# Substitutions in a minibinder against an HTH cro/C1-type domain-containing protein

Target sequence: MAKELSNTQKKEWAKTLYLKENLTQQEIADRVGVSRITVNRWIAEGKWEEQKVGLTLTREEQVSNLYRQVAEINRKIAEKPEGERFASTTEADILGKLSAAIRKMETDVGIADIISVQTKFIEFLRPVDLDKAKELTQLSDAFIKSLL

Starting minibinder: SNLADQLPGIPPPLRVLVDQAQEYADDKEKLAAFIRNNEGAFGDSHPYVRRIIDVAEARLAELEAQ

This is the structural model for those sequences.
């Protein structure tokens, strides 16, 4: 039997589900163990809808911008004279820093990304093996609680 | 040739690199530079970039065989 979370912990879990998942308020309520009315109140009080839009657009735009910079440096090198199409020390350094920044942003997997992947796998599994899907749901909830 | 057909499931932010590999797909030296630069920067640590590099390497081998 999993430990019961405090209301503060439940609120943080619900916020993560809301900001990072496309779940209905009822689905969030069911997973966290509160009423849908409570979830609705939390969304309104914390202005979570506004946060969701801003956070998603900013991160996606930042990652895309980093890849565009990689491509621009690749192009600059490709436009050098034939036989000279090698990265300079400065260009290689910039490419390395860009790749490290990309890696950090992409490996900075939030709890919401974890929930999204687990949810998709559980939905895939339900028509294949419902008993396993129910078991995985419980284990996934326990795992998410351990990350809070 | 259409390299994008060999790269299903590439995340949208990486599309610029797929397009660039395609742009260089008929130029041995530019394609080799593309491979070298991205190999040096990403190595094997980025599975999607690794897939793009692998497709580019296969295309380079085709060009070298012509």
């Amino acid at each position: 039997m999993a430990k019961e979370l405090s209301n503060t912990q439940k609120k943080e879990w619900a916020k993560t589900l809301y900001l990072k998942e496309n779940l209905t308020q009822q689905e969030i309520a069911d997973r966290v163990g509160v009423s849908r009315i409570t979830v609705n109140r939390w969304i309104a009080e914390g202005k979570w809808e506004e946060q969701k839009v801003g956070l998603t657009l900013t991160r996606e735009e930042q990652v895309s911008n980093l890849y565009r910079q990689v491509a621009e440096i690749n192009r600059k090198i490709a436009e050098k004279p034939e036989g000279e199409r090698f990265a300079s020390t400065t260009e290689a350094d910039i490419l390395g820093k860009l790749s490290a920044a990309i890696r950090k942003m992409e490996t900075d997997v939030g709890i919401a990304d974890i929930i999204s992947v687990q949810t998709k796998f559980i939905e895939f599994l339900r028509p294949v093996d419902l008993d396993k899907a129910k078991e995985l749901t419980q284990l996934s909830d326990a795992f998410i609680k351990s990350l809070l | 040739s259409n390299l994008a057909d060999q790269l299903p499931g590439i995340p949208p932010p990486l599309r610029v690199l797929v397009d660039q590999a395609q742009e260089y797909a008929d130029d041995k030296e530019k394609l080799a530079a593309f491979i070298r630069n991205n190999e040096g920067a990403f190595g094997d640590s980025h599975p999607y970039v690794r897939r793009i590099i692998d497709v580019a390497e296969a295309r380079l081998a085709e060009l070298e065989a012509q």

The site on the target, an HTH cro/C1-type domain-containing protein, comprised two helical stretches and a charged loop, E82 to A87, between them. The 66-residue binder laid helix 1 along target V63, Y67, A71 and R75, while its helix 2 ran from the target's loop toward L95, S99 and I102.

All structures and binding outcomes here were computed rather than measured. Each design was built on the incumbent, the best sequence up to that point, and compared with it.

## Design 1: E29M

What E29M did to predicted binding, relative to the starting binder, was reduce it sharply. In binder helix 2, E29 had formed a salt bridge with target R85 and a hydrogen bond to the G83 backbone, despite lying near the like-charged E82. Methionine made neither bond, and binder K30 also slipped off target R85. Those polar bonds probably outweighed any repulsion from E82.

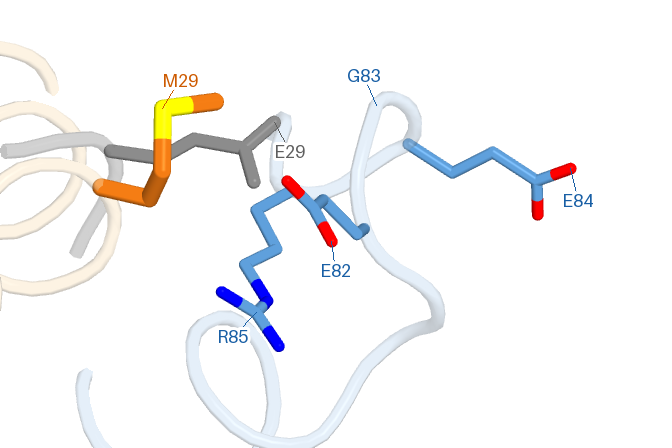
E29M beside target E82, G83 and R85, with the old side chain gray, the new one orange and target residues blue. These views use one predicted model apiece and draw its polar contacts as dashes; the text follows the consensus of the predictions, so the two can differ.

## Design 2: P13R

The predicted affinity of P13R, set against the starting binder, came out ahead. Proline in helix 1 had rested against target V63 and Y67. Arginine kept both contacts, reached target S64 and formed a salt bridge with E106, while binder S45 gained a hydrogen bond to target R103. A long, positive side chain apparently supplied both packing and charge pairing. This design became the incumbent.

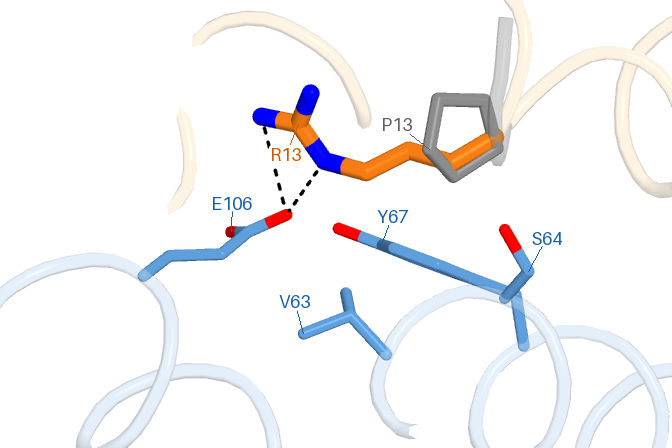
P13R with target V63, S64, Y67 and E106.

## Design 3: L17A+E29K

The verdict on L17A+E29K was much weaker predicted binding. Shortening L17 in helix 1 kept its contact with target Y67 but gave up A71. Binder K29 paired with target E82, at the price of the bonds to G83 and R85. Either loss could have mattered, and the new salt bridge did not rescue the design.

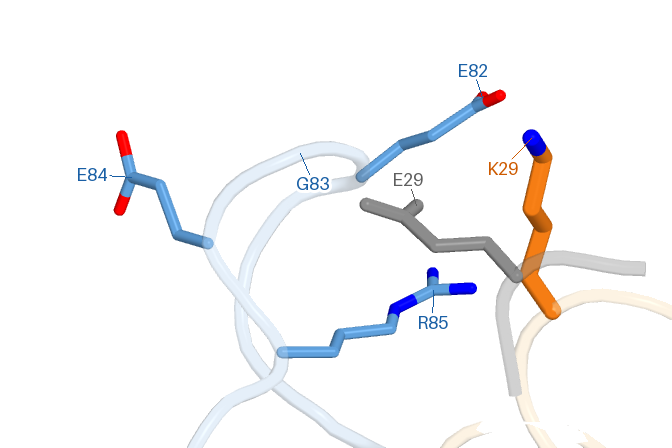
E29K with target E82, G83 and R85.

## Design 4: Q20Y+E29S

Placed in the incumbent, Q20Y+E29S shifted modelled binding far in the unfavorable direction. Q20 in helix 1 had hydrogen-bonded to target N74 and the A71 backbone, whereas the bulkier tyrosine lay against R75. Binder S29 managed a hydrogen bond to target R85 but lacked the charge for a salt bridge. Both positions thus lost polar interactions.

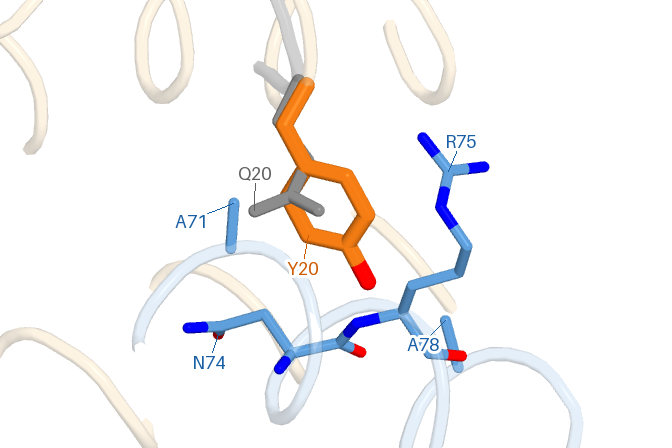
Q20Y with target A71, N74, R75 and A78.

## Design 5: K30M+A33E

The effect of K30M+A33E on predicted binding was a large reduction. In helix 2, M30 stayed against target A78 and removed a positive charge near R85, while E33 reached target I77, R85 and the A87 backbone. Binder R36, however, lost its hold on the R85 backbone and F86, so the new contacts may have displaced more useful ones.

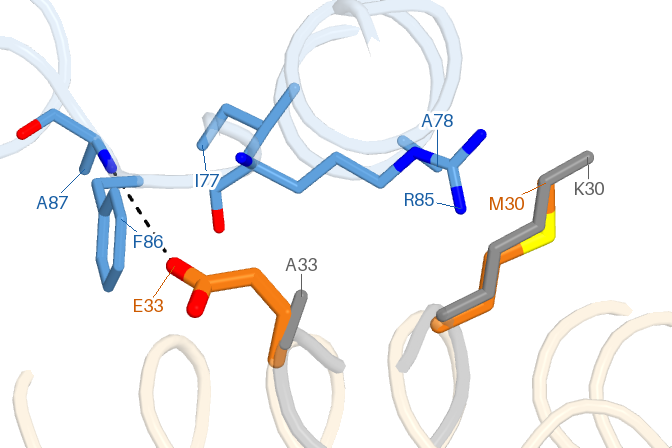
K30M+A33E with target I77, A78, R85, F86 and A87.

## Design 6: N38K+H46Q

In computed affinity, N38K+H46Q came out behind the incumbent. Lysine in helix 2 exchanged N38's hydrogen bond to target N74 for contact with V70. In the following binder loop, glutamine lost the hydrogen bonds H46 had made to target Y67 and E106. Binder Q20 and S45 lost hydrogen bonds too, suggesting a wider disturbance of the polar network.

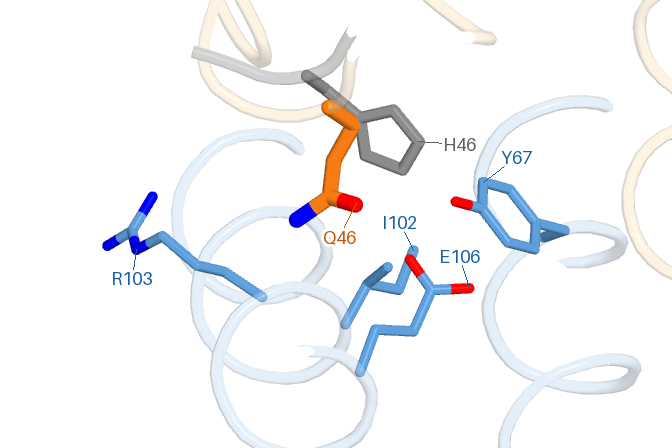
H46Q with target Y67, I102, R103 and E106.

## Design 7: R13W+A41S

For R13W+A41S, the prediction was weaker binding. Tryptophan spread over target E60, V63, S64 and Y67 but could not replace arginine's salt bridge with E106. In helix 2, the more polar S41 kept the backbone hydrogen bond to target S99 and lost contact with the hydrophobic L95. Either change might explain the decline.

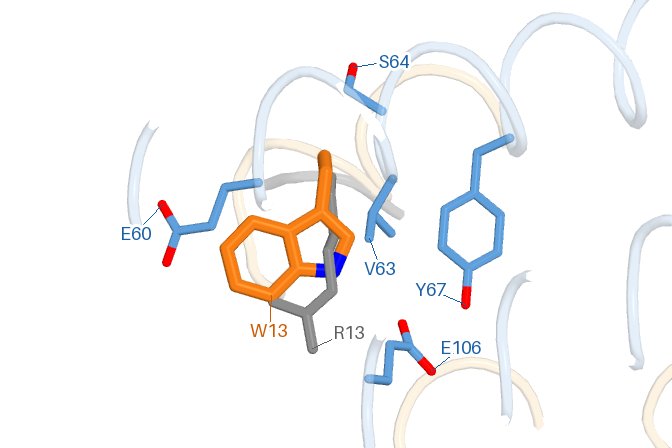
R13W with target E60, V63, S64, Y67 and E106.

## Design 8: E29A+F42L

Introducing E29A+F42L shifted predicted binding unfavorably. Alanine could not reproduce E29's bonds to the target loop. Further along helix 2, F42 had touched target V70, S99 and I102, and the smaller leucine no longer reached I102. Binder H46 also lost its hydrogen bond to target Y67, and gains elsewhere apparently did not compensate.

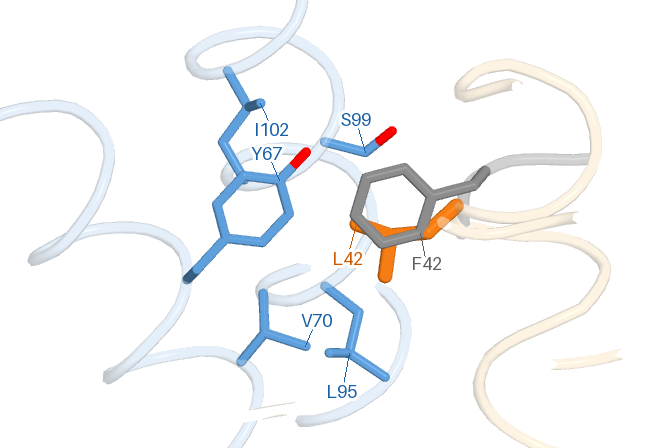
F42L with target Y67, V70, S99 and I102.

## Design 9: L14M+A33E

What L14M+A33E did to modelled binding was weaken it greatly. M14 in helix 1 lay against target Y67, as leucine had. Binder E33 pressed against target R85, while binder K30 lost contact with it. Both designs containing A33E fared badly, hinting that glutamate fitted poorly beside this loop, although it was never tested alone.

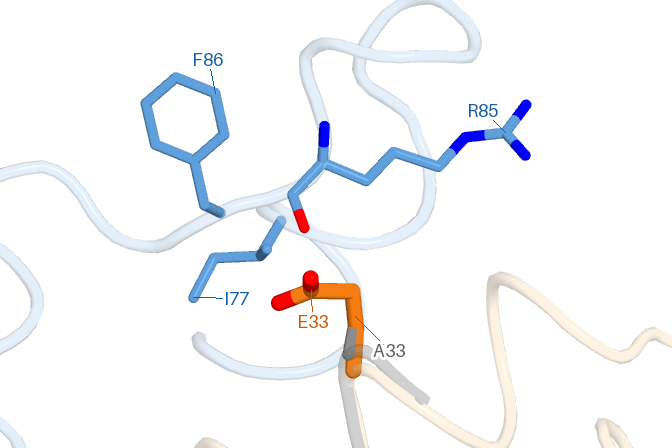
A33E with target I77, R85 and F86.

## Design 10: A41V

The expected affinity of A41V fell behind the incumbent's. Valine retained the contact with target L95 and the backbone hydrogen bond to S99, and added packing against S99. Nearby, binder S45 lost its hydrogen bond to target R103. The helices may have approached too closely here to favor anything larger than alanine.

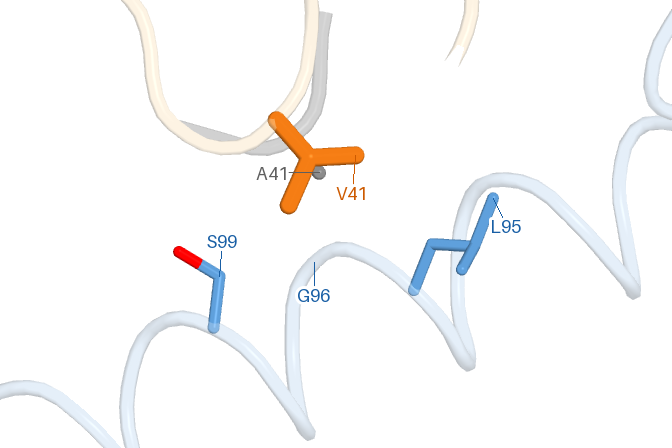
A41V with target L95, G96 and S99.

## Design 11: N37F

The N37F variant was predicted to bind far worse. In the incumbent's helix 2, N37 had touched target L95. Phenylalanine kept that contact and added target I73, N74, I77 and A87. The contacts alone did not explain the drop, though a large ring may have crowded the space.

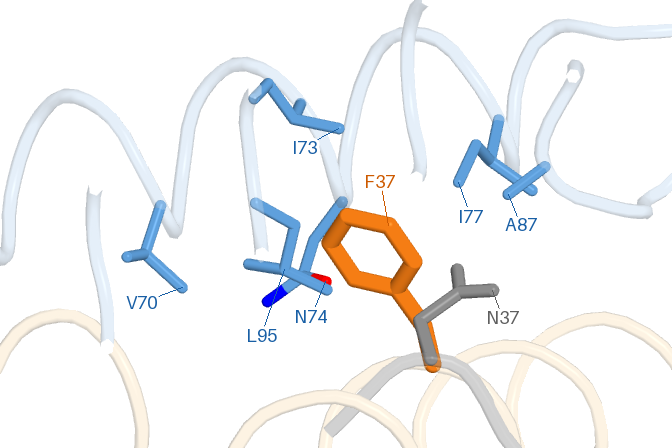
N37F with target I73, N74, I77, A87 and L95.

## Design 12: R13V+Q20V

Placing R13V+Q20V in the incumbent moved predicted binding sharply for the worse. The variant could not be positioned reliably on the target, so its contacts were unknown. Short, nonpolar valines could supply neither R13's salt bridge to target E106 nor Q20's hydrogen bonds to target A71 and N74, which plausibly loosened helix 1.

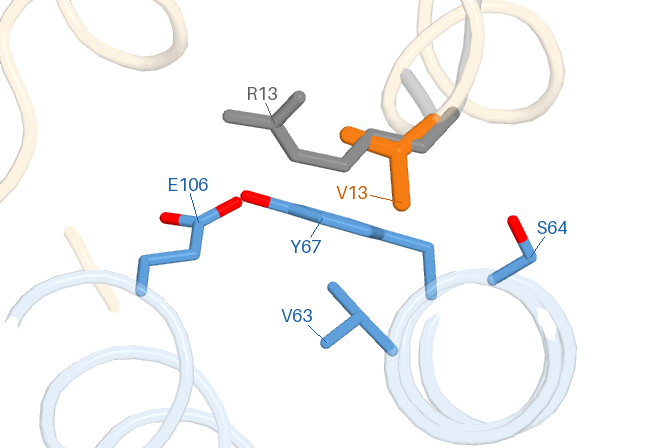
R13V, laid onto the earlier design's pose, with target V63, S64, Y67 and E106.

## Design 13: N38L+H46N

What N38L+H46N did to predicted binding, relative to the incumbent, was improve it. L38 only grazed target V70 and N74, giving up the hydrogen bond to N74, but neighboring binder N37 formed one instead. N46 preserved the hydrogen bonds to target Y67 and E106 that glutamine had lost, perhaps because its shorter amide better matched histidine's reach. Binder S45 lost its bond to target R103.

These exchanges did not clearly explain the gain, and neither substitution could be credited alone. Both joined P13R in the new incumbent.

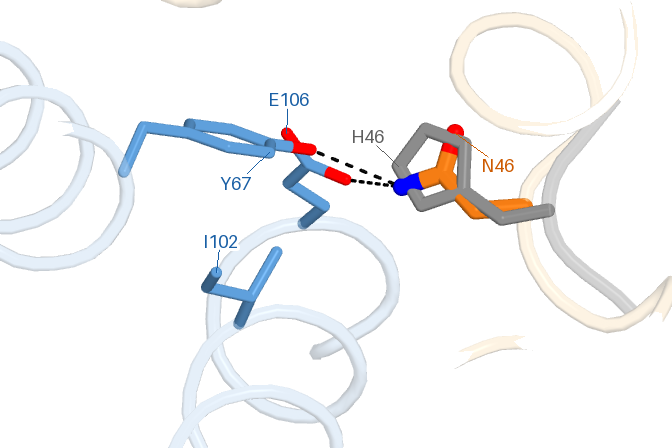
H46N with target Y67, I102 and E106.

## Design 14: K30I+F34Q

Set against the new incumbent, K30I+F34Q came out about even in computed affinity. I30 kept lysine's contacts with target A78 and R85 without its positive charge, and position 34, also in helix 2, only brushed target N74 before and after. Relieving the charge repulsion seemed to offer little in this pairing, and the incumbent stayed.

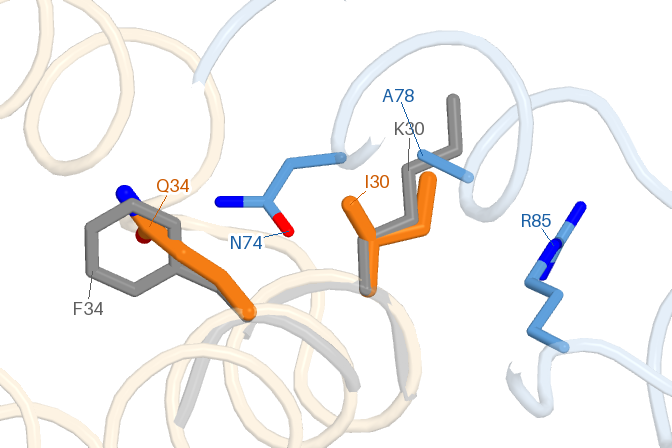
K30I+F34Q with target N74, A78 and R85.

## Design 15: E23R+F42L

The verdict on E23R+F42L was far poorer predicted binding. E23 in helix 1 had formed a salt bridge with target R75, which the charge reversal abolished. This time L42 retained all of phenylalanine's partners, although binder N37 lost target N74 and L95. The broken charge pair was a likely contributor, but its effect was not isolated.

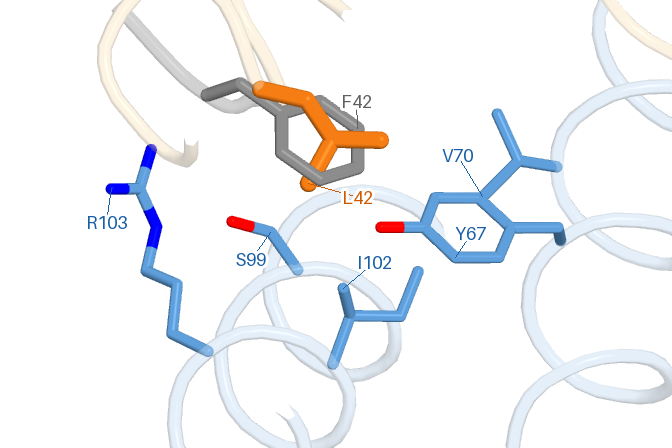
F42L with target Y67, V70, S99 and I102.

## Design 16: R36K+L38F

In the incumbent, R36K+L38F caused a large unfavorable shift in modelled binding. R36 in helix 2 had hydrogen-bonded to the target's R85 backbone and lain against F86. Lysine found no stable contact, suggesting that arginine's flat guanidinium group offered more than charge. Binder F38 settled against target V70 and N74, while binder F42 lost V70, possibly through competition between the rings.

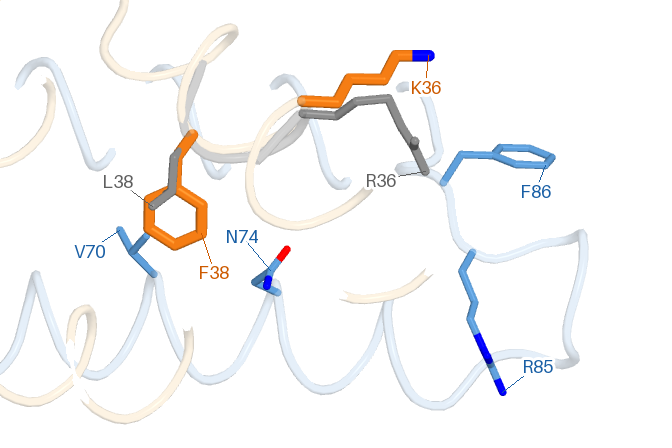
R36K+L38F with target V70, N74, R85 and F86.

## Design 17: S45V+V49M

S45V+V49M did essentially nothing to predicted binding. V45 in the binder loop met target R103, and M49 in helix 3 met target Y67, where the original residues had hardly reached. Binder A41 and F42 meanwhile lost contact with target L95 and Y67, respectively, and found other partners. Gains and losses may have cancelled, and neither substitution was kept.

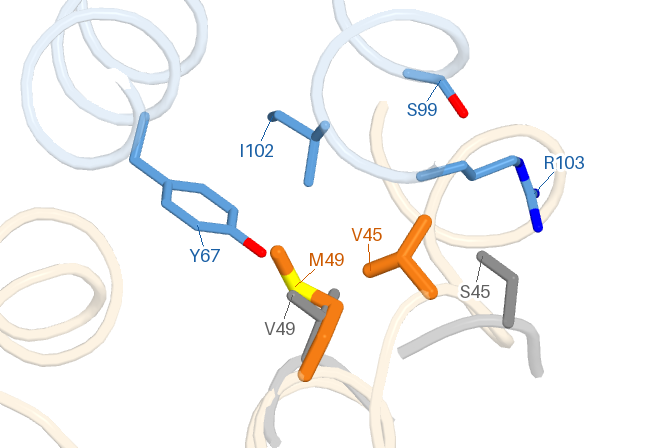
S45V+V49M with target Y67 and R103, the old binder laid onto the new pose.

## The final design: P13R+N38L+H46N

Final sequence: SNLADQLPGIPPRLRVLVDQAQEYADDKEKLAAFIRNLEGAFGDSNPYVRRIIDVAEARLAELEAQ

Design 13 was the best overall. It was predicted to bind far better than the starting minibinder, and its interface was modelled with confidence.

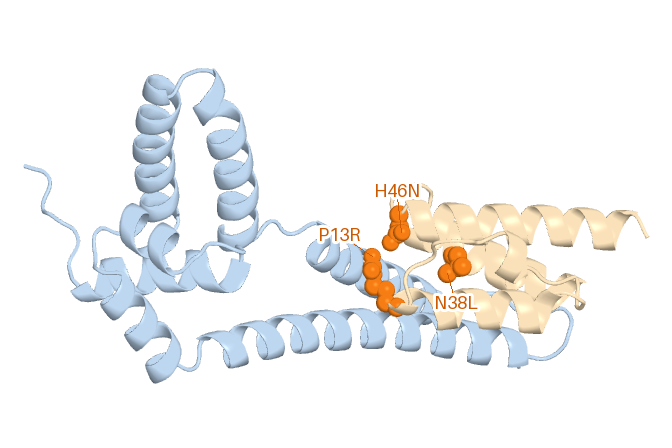
The final complex, with the target pale blue, the binder pale orange and the side chains of P13R, N38L and H46N as orange spheres.

## What this target wants from a binder

Along helix 1, the predictions favored arginine at 13 to pair with target E106, and nonpolar L14, V16 and L17 over the target's Y67 and A71 patch. They also favored keeping the Q20 amide for target A71 and N74, and an acid at 23 opposite target R75.

In helix 2, glutamate at 29 and arginine at 36 held the target loop. The preferred design had asparagine at 37 bonded to target N74, a small alanine at 41, and phenylalanine at 42 against target V70 and I102. Leucine at 38 and asparagine at 46 were favored as a pair, with N46 bonded to target Y67 and E106. Binder positions 30, 34, 45 and 49 tolerated some paired changes without benefit.

The predictions argued against replacing binder E29 or enlarging positions 37 and 41 and, from paired substitutions only, against glutamate at 33 or a reversed charge at 23. Extra contact did not by itself improve predicted binding, and designs that gave up an established salt bridge consistently fell behind.